The binder covered a surface of the DUF2237 domain-containing protein made largely of loops, with contributions from strands and helices. Leucines and aromatic rings lay there among glycines, glutamates and arginines, so the site mixed nonpolar patches with exposed backbone and charge.

Target sequence: MSDDHDDRNVRGEPLSPCCSEPPTGYLRDGCCRHVEEDLGRHEVCAVVTQEFLEYSREQGNDLVTPRPELEFPGLHPGDRWCLCIGRWLEAKEEGVAPPVDLSATNEAVLETVEMETLEAYAAED

Starting binder, a 64-residue minibinder with three helices: NFDIDKYDPESEKDVDLFLKEVFEKYDEESEFKKQNKILEEMLEKAVKKGRYDLAKKVWRNLLQ

In silico complex, binder last:
């Protein structure tokens, strides 16, 4: 169950890791897993931008400031992070949503966001 | 009305109960920012007491 999780991405494929250093995800295992206890649904693998990081900090989501006591070095533009669905949608409404790594974004996001919308923000690789 | 002072930031039992109660009280999408603010407050309390193990437990639940 926990370490045998069968999460799939929005394309129906096995979920790819989002970022292992720093380790992202609700479980801090590098993957945007769907976890029942995770109220925020840390399920969108975003490629954060400077614009998003600045906006999100203004909204009370400070992902920039290092927290060494928590082993969190702070994010920089281009880093990947499992964002809460609500945080990504909030940024989208303001025109600053970061690109999304679809291979690392959980299929459960489709309960809330249309695939066409996610594809419009697909990160280029 | 959430009373954070009921919970001892140095008690693992209290932090576990705090997380359960926050989850149960603020389970609606429209209250995410209120929930996150309360989680941040407990996080800071645990950090001030030097309980980084408990602070990390709270931190994983922040709405990021």
């Amino acid at each position: 169950m926990s370490d045998d999780h069968d999460d799939r991405n929005v394309r129906g494929e096995p979920l790819s890791p989002c970022c292992s250093e720093p380790p992202t995800g609700y479980l801090r295992d590098g993957c945007c897993r769907h976890v029942e206890e995770d109220l925020g649904r840390h399920e969108v693998c975003a490629v954060v931008t400077q614009e998003f990081l600045e906006y999100s900090r203004e909204q009370g989501n400070d992902l920039v400031t290092p927290r060494p006591e928590l082993e969190f070095p702070g994010l920089h533009p281009g880093d990947r992070w499992c964002l809460c669905i609500g945080r990504w949608l909030e940024a989208k409404e303001e025109g600053v949503a970061p690109p999304v790594d679809l291979s690392a974004t959980n299929e459960a996001v489709l309960e809330t966001v249309e695939m066409e919308t996610l594809e419009a923000y697909a990160a280029e690789d | 009305n959430f009373d954070i002072d009921k919970y001892d930031p140095e008690s693992e039992k209290d932090v576990d109960l705090f997380l359960k109660e926050v989850f149960e009280k603020y389970d609606e999408e429209s209250e995410f920012k209120k929930q996150n603010k309360i989680l941040e407050e407990m996080l800071e309390k645990a950090v001030k007491k030097g309980r980084y193990d408990l602070a990390k437990k709270v931190w994983r639940n922040l709405l990021q």

No experimental measurements were involved, and all structures and binding effects were computational predictions. At each step, edits were made to the parent sequence, meaning the best design so far, and the variant was compared with it.

Step 1 was V47P/N61M, which was predicted to hinder binding severely. In the parent sequence, V47 on helix 2 lay against target E69, and binder N61 on helix 3 hydrogen-bonded to target Y26. The variant could not be placed reliably, leaving no new contacts to read. Proline may have disrupted the helix, and methionine cannot replace an amide's hydrogen bonding. The starting sequence stayed.

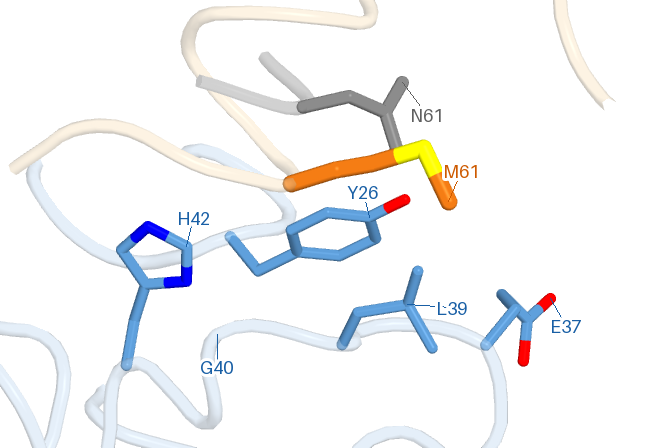
Binder edit N61M near target Y26, L39 and G40, with the old side chain in gray, the new one in orange and target residues in blue. The close-ups each come from a single predicted structure, whose polar contacts are dashed; the text follows the consensus of the predictions, so the two can differ.

Step 2, Y52S/L62F, was classed as affinity-enhancing in the prediction. On helix 3, the small S52 only grazed target E69, where tyrosine had rested. The backbone hydrogen bond of binder position 62 moved from target H42 to R87 as the binder shifted. Binder E29 and F32 reached target E90, while binder K33 lost its bonds to target Q59 and E90, and binder N61 its bond to target Y26. The new seating may explain the gain. Both edits were carried forward.

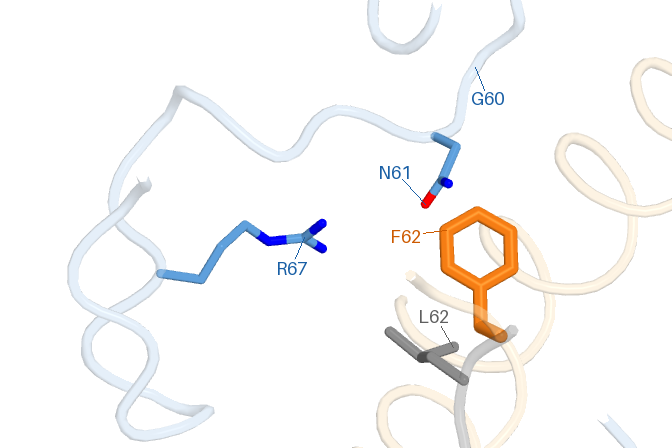
Binder edit L62F, with target G60, N61 and R67.

Step 3, W59H/Q64N, left the binder neither tighter nor looser by prediction. Histidine on helix 3 touched target R67, L70 and F72 just as tryptophan had, suggesting that a smaller ring sufficed. At the binder's C-terminus, N64 stayed against target W81 but lost target H42, L63 and the backbone pairing with C84, at no evident net cost. Neither edit was kept.

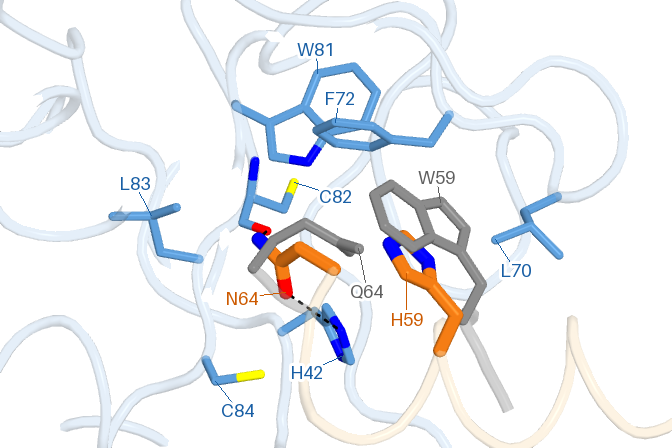
Binder edits W59H and Q64N among target L70, F72, W81 and C84.

Step 4, N36Q/Q64W, gave a large loss in computed affinity. Binder N36 on helix 2 had hydrogen-bonded to target R87 and the backbone of target Q59; glutamine, one carbon longer, made neither bond. Binder W64 lay against target L63, F72 and W81 and bonded to target N61, but gave up the C84 pairing. Either loss could have mattered, and the pair was dropped.

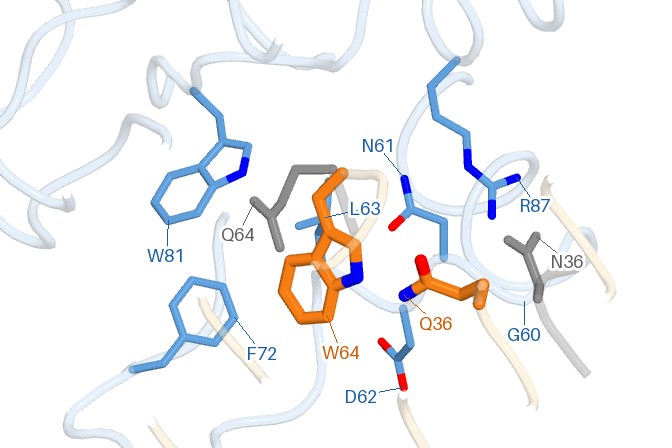
Binder edits N36Q and Q64W, with target G60, N61, F72, W81 and R87.

Step 5 brought L43I/S52Y, which was predicted to help binding. Isoleucine on helix 2 kept leucine's contact with target L70, and the restored tyrosine again leaned on target E69, which serine had scarcely reached. That recovered contact offered the simpler explanation, although the edits were not separated. Both entered the parent sequence.

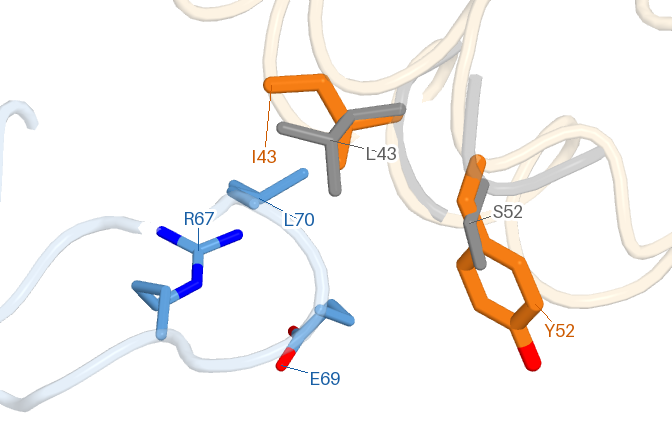
Binder edits L43I and S52Y beside target R67, E69 and L70.

Step 6, E29P/W59H, had a predicted classification of affinity-enhancing. Binder E29 had sat close to the similarly charged target E93, whereas proline nestled against target E90 and E93. Removing that repulsion plausibly helped, and proline is often tolerated near the start of a helix. Binder H59 kept target L70 and F72, while binder Q64 gained contact with target F72 and a hydrogen bond to W81. Both edits were retained.

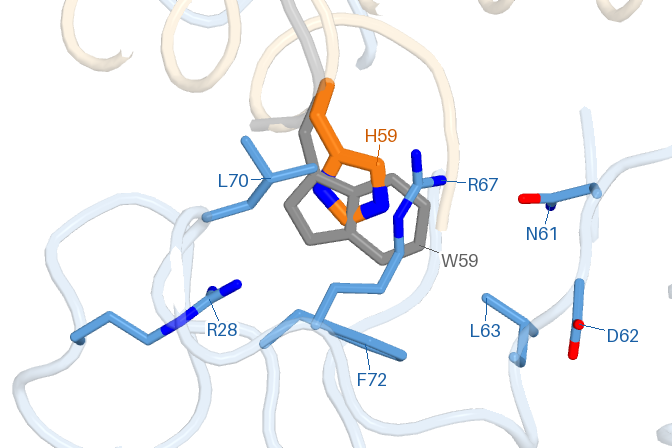
Binder edit W59H, with target R28, R67, L70 and F72.

Step 7, F32P/Q64N, was expected to make a looser binder than the parent sequence. The ring of F32 on helix 2 had covered target G86, R87 and E90; proline touched Q59 and E90 instead. The shorter binder N64 still bonded to target R28 and W81 but lost the C84 pairing. Since Q64N had appeared in a neutral pair, its cost may depend on context. The variant was set aside.

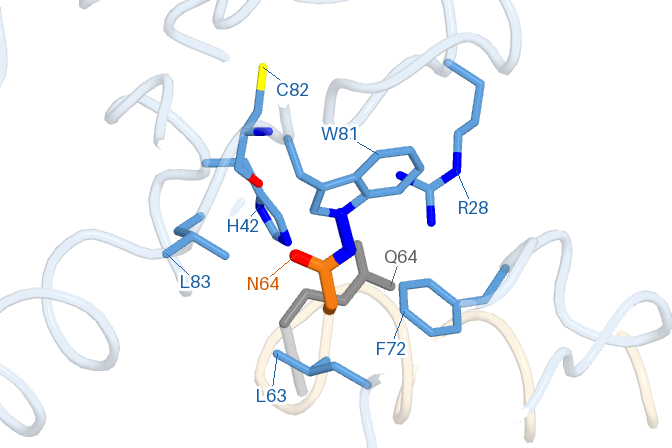
Binder edit Q64N near target R28, F72 and W81.

Step 8, I43W/F62A, showed a steep drop in modelled affinity. Despite its bulk, binder W43 only brushed target L70. Binder A62 lost the ring's contact with target L39, and its backbone bond returned from target R87 to H42. This suggested that phenylalanine helped seat the end of helix 3, though tryptophan may have done harm too. Neither was adopted.

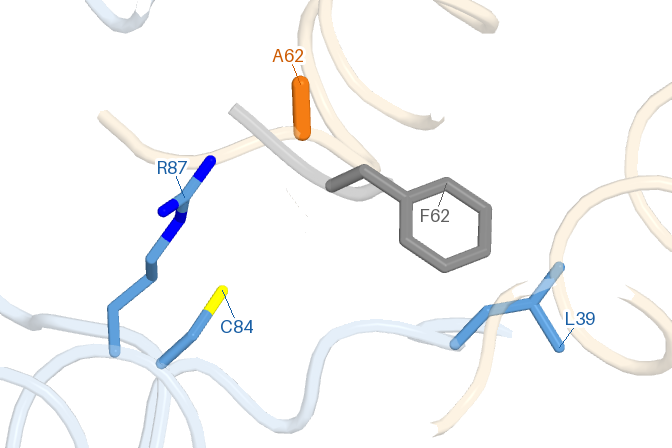
Binder edit F62A, with target L39, C84 and R87.

Step 9 was N61Y/L63R, predicted to hinder binding greatly. Binder N61 had hydrogen-bonded to target Y26 and the backbone of target L39 and G40. Tyrosine kept the Y26 bond but traded the others for one to the target E37 backbone. Binder position 63 left target N61 and placed its arginine against target R87, a potentially unfavorable meeting of positive charges. The parent sequence stood.

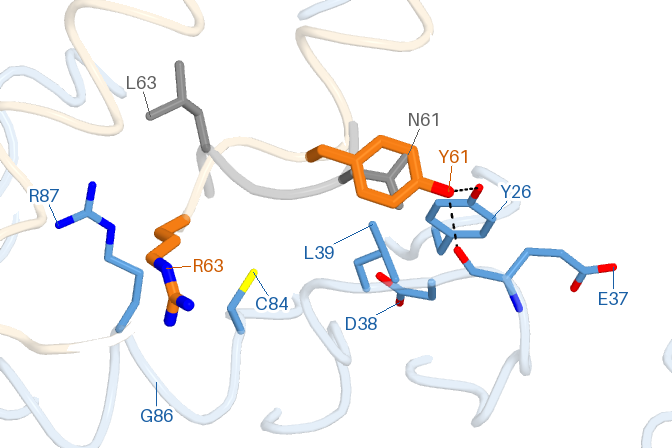
Binder edits N61Y and L63R among target Y26, E37, L39 and R87.

Step 10, I43K/K56H, was computed to be strongly affinity-reducing. Where isoleucine had made only glancing contact, binder K43 met target L70 but brought positive charge near target R67. On helix 3, H56 stayed against target L70 and E71, bonding to the L70 backbone, yet lost lysine's salt bridge to E71. Both edits plausibly worsened the charge match, and both were discarded.

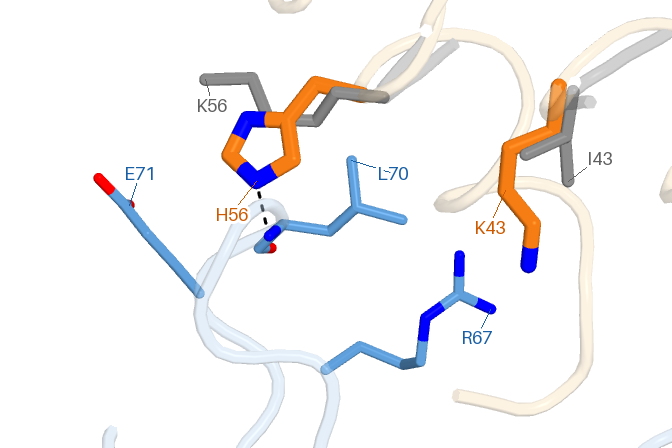
Binder edits I43K and K56H beside target R67, E69 and L70's neighbor E71.

Step 11, F32P/F62M, made a much looser binder in the prediction. Binder P32 again gave up target G86 and R87. Binder M62 touched target N61 instead of L39, and its backbone bonded to target H42, as leucine's and alanine's had. Of the residues tried at 62, only phenylalanine bonded to target R87, hinting that its shape mattered beyond being nonpolar. The pair was not kept.

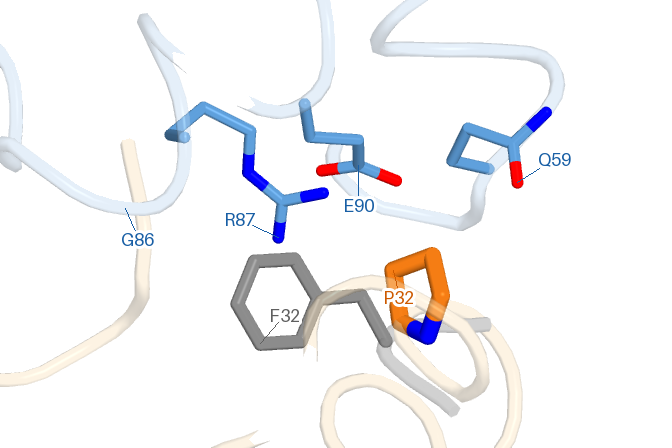
Binder edit F32P, with target Q59, G86, R87 and E90.

Step 12, H59E/Q64Y, produced a large loss in predicted affinity. Binder E59 formed a salt bridge with target R28 but left target F72. Binder Y64 rested against target L63 and F72 while losing glutamine's bonds to target R28 and C84. The new charge pair apparently could not offset those losses, and the parent sequence was unchanged.

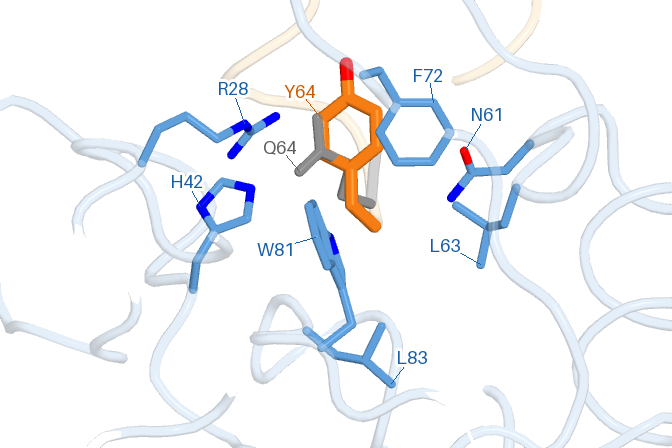
Binder edit Q64Y near target R28, L63, F72 and W81.

Step 13 introduced N36L/L63V, which sharply hindered modelled binding. Binder L36 fitted against target G60, N61 and R87, but its side chain could not make asparagine's hydrogen bonds, possibly leaving polar target groups covered without partners. Binder V63 exchanged leucine's packing against target N61 for a backbone bond to it. Both edits were dropped.

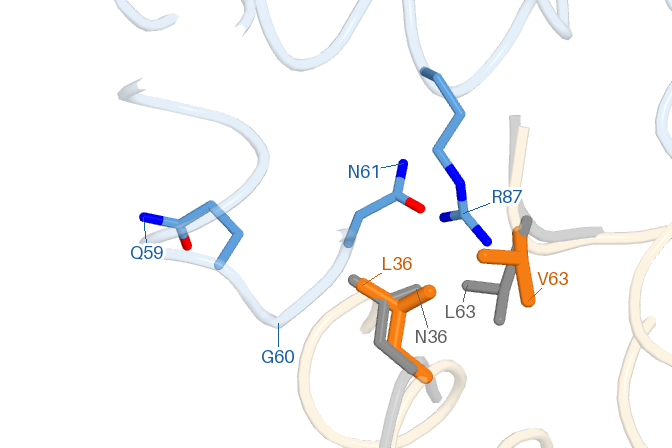
Binder edits N36L and L63V, with target Q59, G60, N61 and R87.

Step 14, K33Y/N36L, was classed by the prediction as strongly affinity-reducing. On helix 2, lysine had lain along target Q59, whereas tyrosine found no lasting partner. Binder L36 again lacked the bonds to target Q59 and R87. A similar result with a different companion edit strengthened the suspicion about N36L without isolating it. Neither edit went forward.

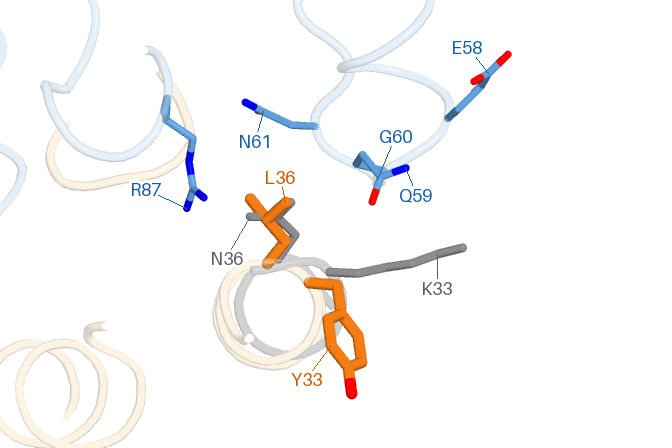
Binder edits K33Y and N36L near target E58, Q59, N61 and R87.

Step 15, I43L/H59I, was expected to loosen binding. Binder L43 made fuller contact with target L70, but I59 left target L70 and F72 for R67, and binder Q64 lost its pairing with target C84. Both tryptophan and histidine had reached F72, so a flat ring seemed to suit this patch better than a branched chain. The parent sequence remained.

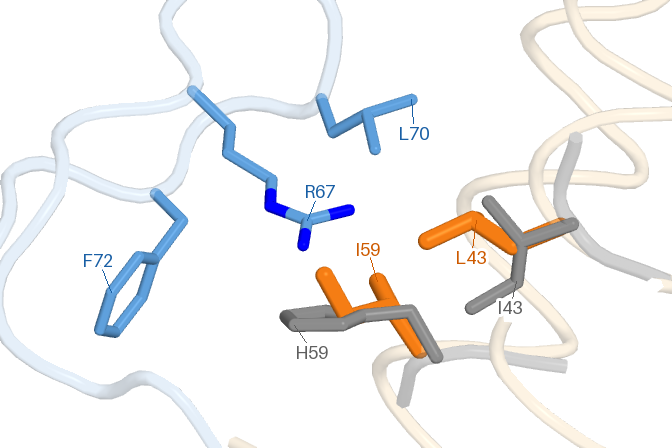
Binder edits I43L and H59I beside target R67, L70 and F72.

Step 16, K33L/Q64W, gave a large fall in computed affinity. Binder L33 preserved the contact with target Q59. Binder W64 lay against target R28, F72 and W81 and made a backbone bond to H42, but lost glutamine's bonds to R28, W81 and C84. Aromatic bulk seemed a poor substitute for that network, although removing lysine's charge could also have contributed. The variant was discarded.

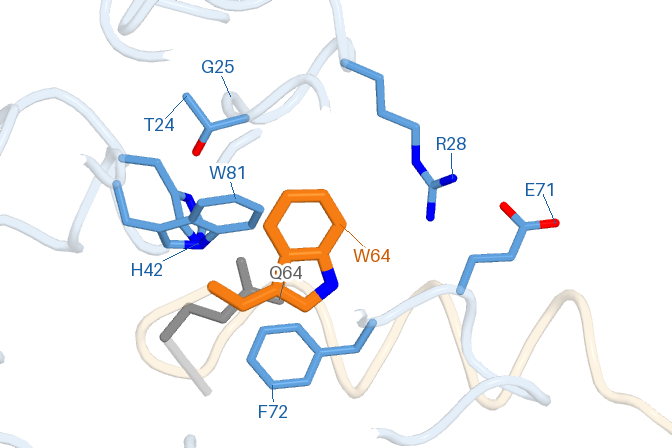
Binder edit Q64W among target R28, H42, F72 and W81.

Step 17 was F32H/A55S, predicted to hinder binding. Binder H32 kept target G86 and E90 and added a hydrogen bond to E90, but no longer covered R87. On helix 3, S55 skimmed target L70 as alanine had, while binder Y52 lost target E69. Lost packing may have outweighed the new bond, or serine may have destabilized the helix. Neither was retained.

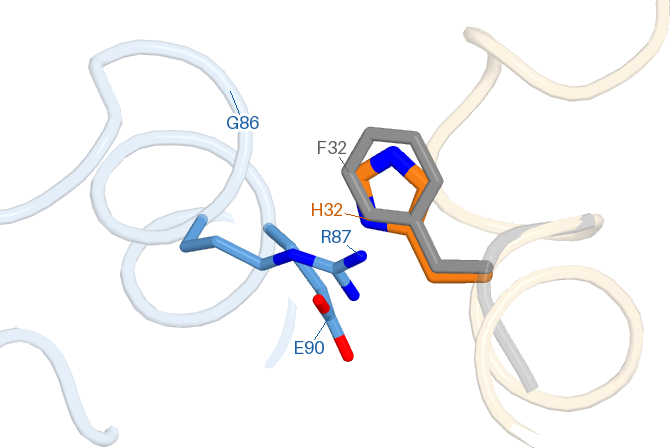
Binder edit F32H, with target G86, R87 and E90.

Step 18, F32P/N61T, came out affinity-neutral in the prediction. Binder P32 retained only target E90, and T61 hovered near target L39 and G40 without asparagine's hydrogen bonds. Binder F62 gained target G40, but the contacts did not explain why so much could be lost so cheaply. The result cautioned against blaming F32P alone in steps 7 and 11. The parent sequence stayed.

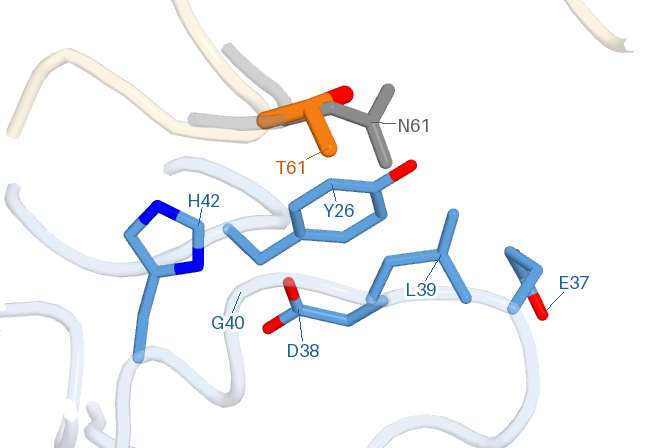
Binder edit N61T near target Y26, L39, G40 and H42.

Step 19, N36L/L63K, was predicted to make a far looser binder. Leucine once more removed the bonds from binder position 36 to target Q59 and R87. Binder K63 made a backbone bond to target N61 in place of leucine's packing, and binder P29 parted from target E90 and E93. The missing amide was again a plausible cause, and the pair was dropped.

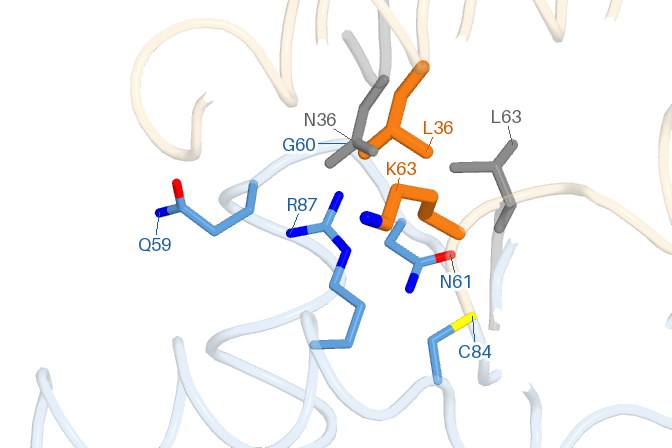
Binder edits N36L and L63K, with target Q59, G60, N61 and R87.

The best design overall was the one from step 6. It differed from the start by E29P/L43I/W59H/L62F, was predicted to bind far better, and had a confidently modelled interface.

Final sequence: NFDIDKYDPESEKDVDLFLKEVFEKYDEPSEFKKQNKILEEMIEKAVKKGRYDLAKKVHRNFLQ

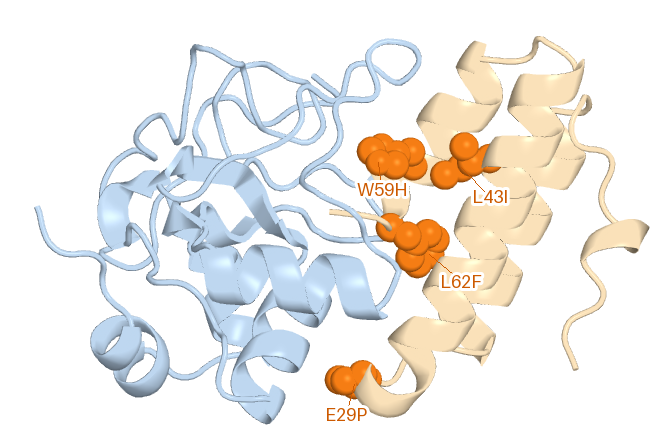
The whole final complex, with the target in pale blue, the binder in pale orange and side chains that differ from the start as orange spheres.

Because edits came in pairs, preferences at single positions remained inferences. On binder helix 2, the predictions favored proline over glutamate at 29, beside target E90 and E93, and asparagine at 36, bridging target Q59 and R87; every variant that replaced it fared far worse. Phenylalanine at 32 covered target G86, R87 and E90, though it was dispensable in one pairing. Position 43 suited an aliphatic side chain near target L70. Binder Q35 and E40 bonded to target R87 and R67, respectively, but were never varied.

On helix 3 and the tail, the predictions favored tyrosine at 52 against target E69, lysine at 56 for target E71, a ring at 59 over target L70 and F72, and phenylalanine at 62 against target L39. They also favored a small polar residue at 61, leucine at 63, and glutamine at 64, bonded to target R28, W81 and C84. They weighed against proline at 47, positive charge at 43 or 63, and large aromatics at 64. Above all, they favored keeping the compact hydrogen-bonding amides at 36 and 64 while placing rings against the target's nonpolar patches.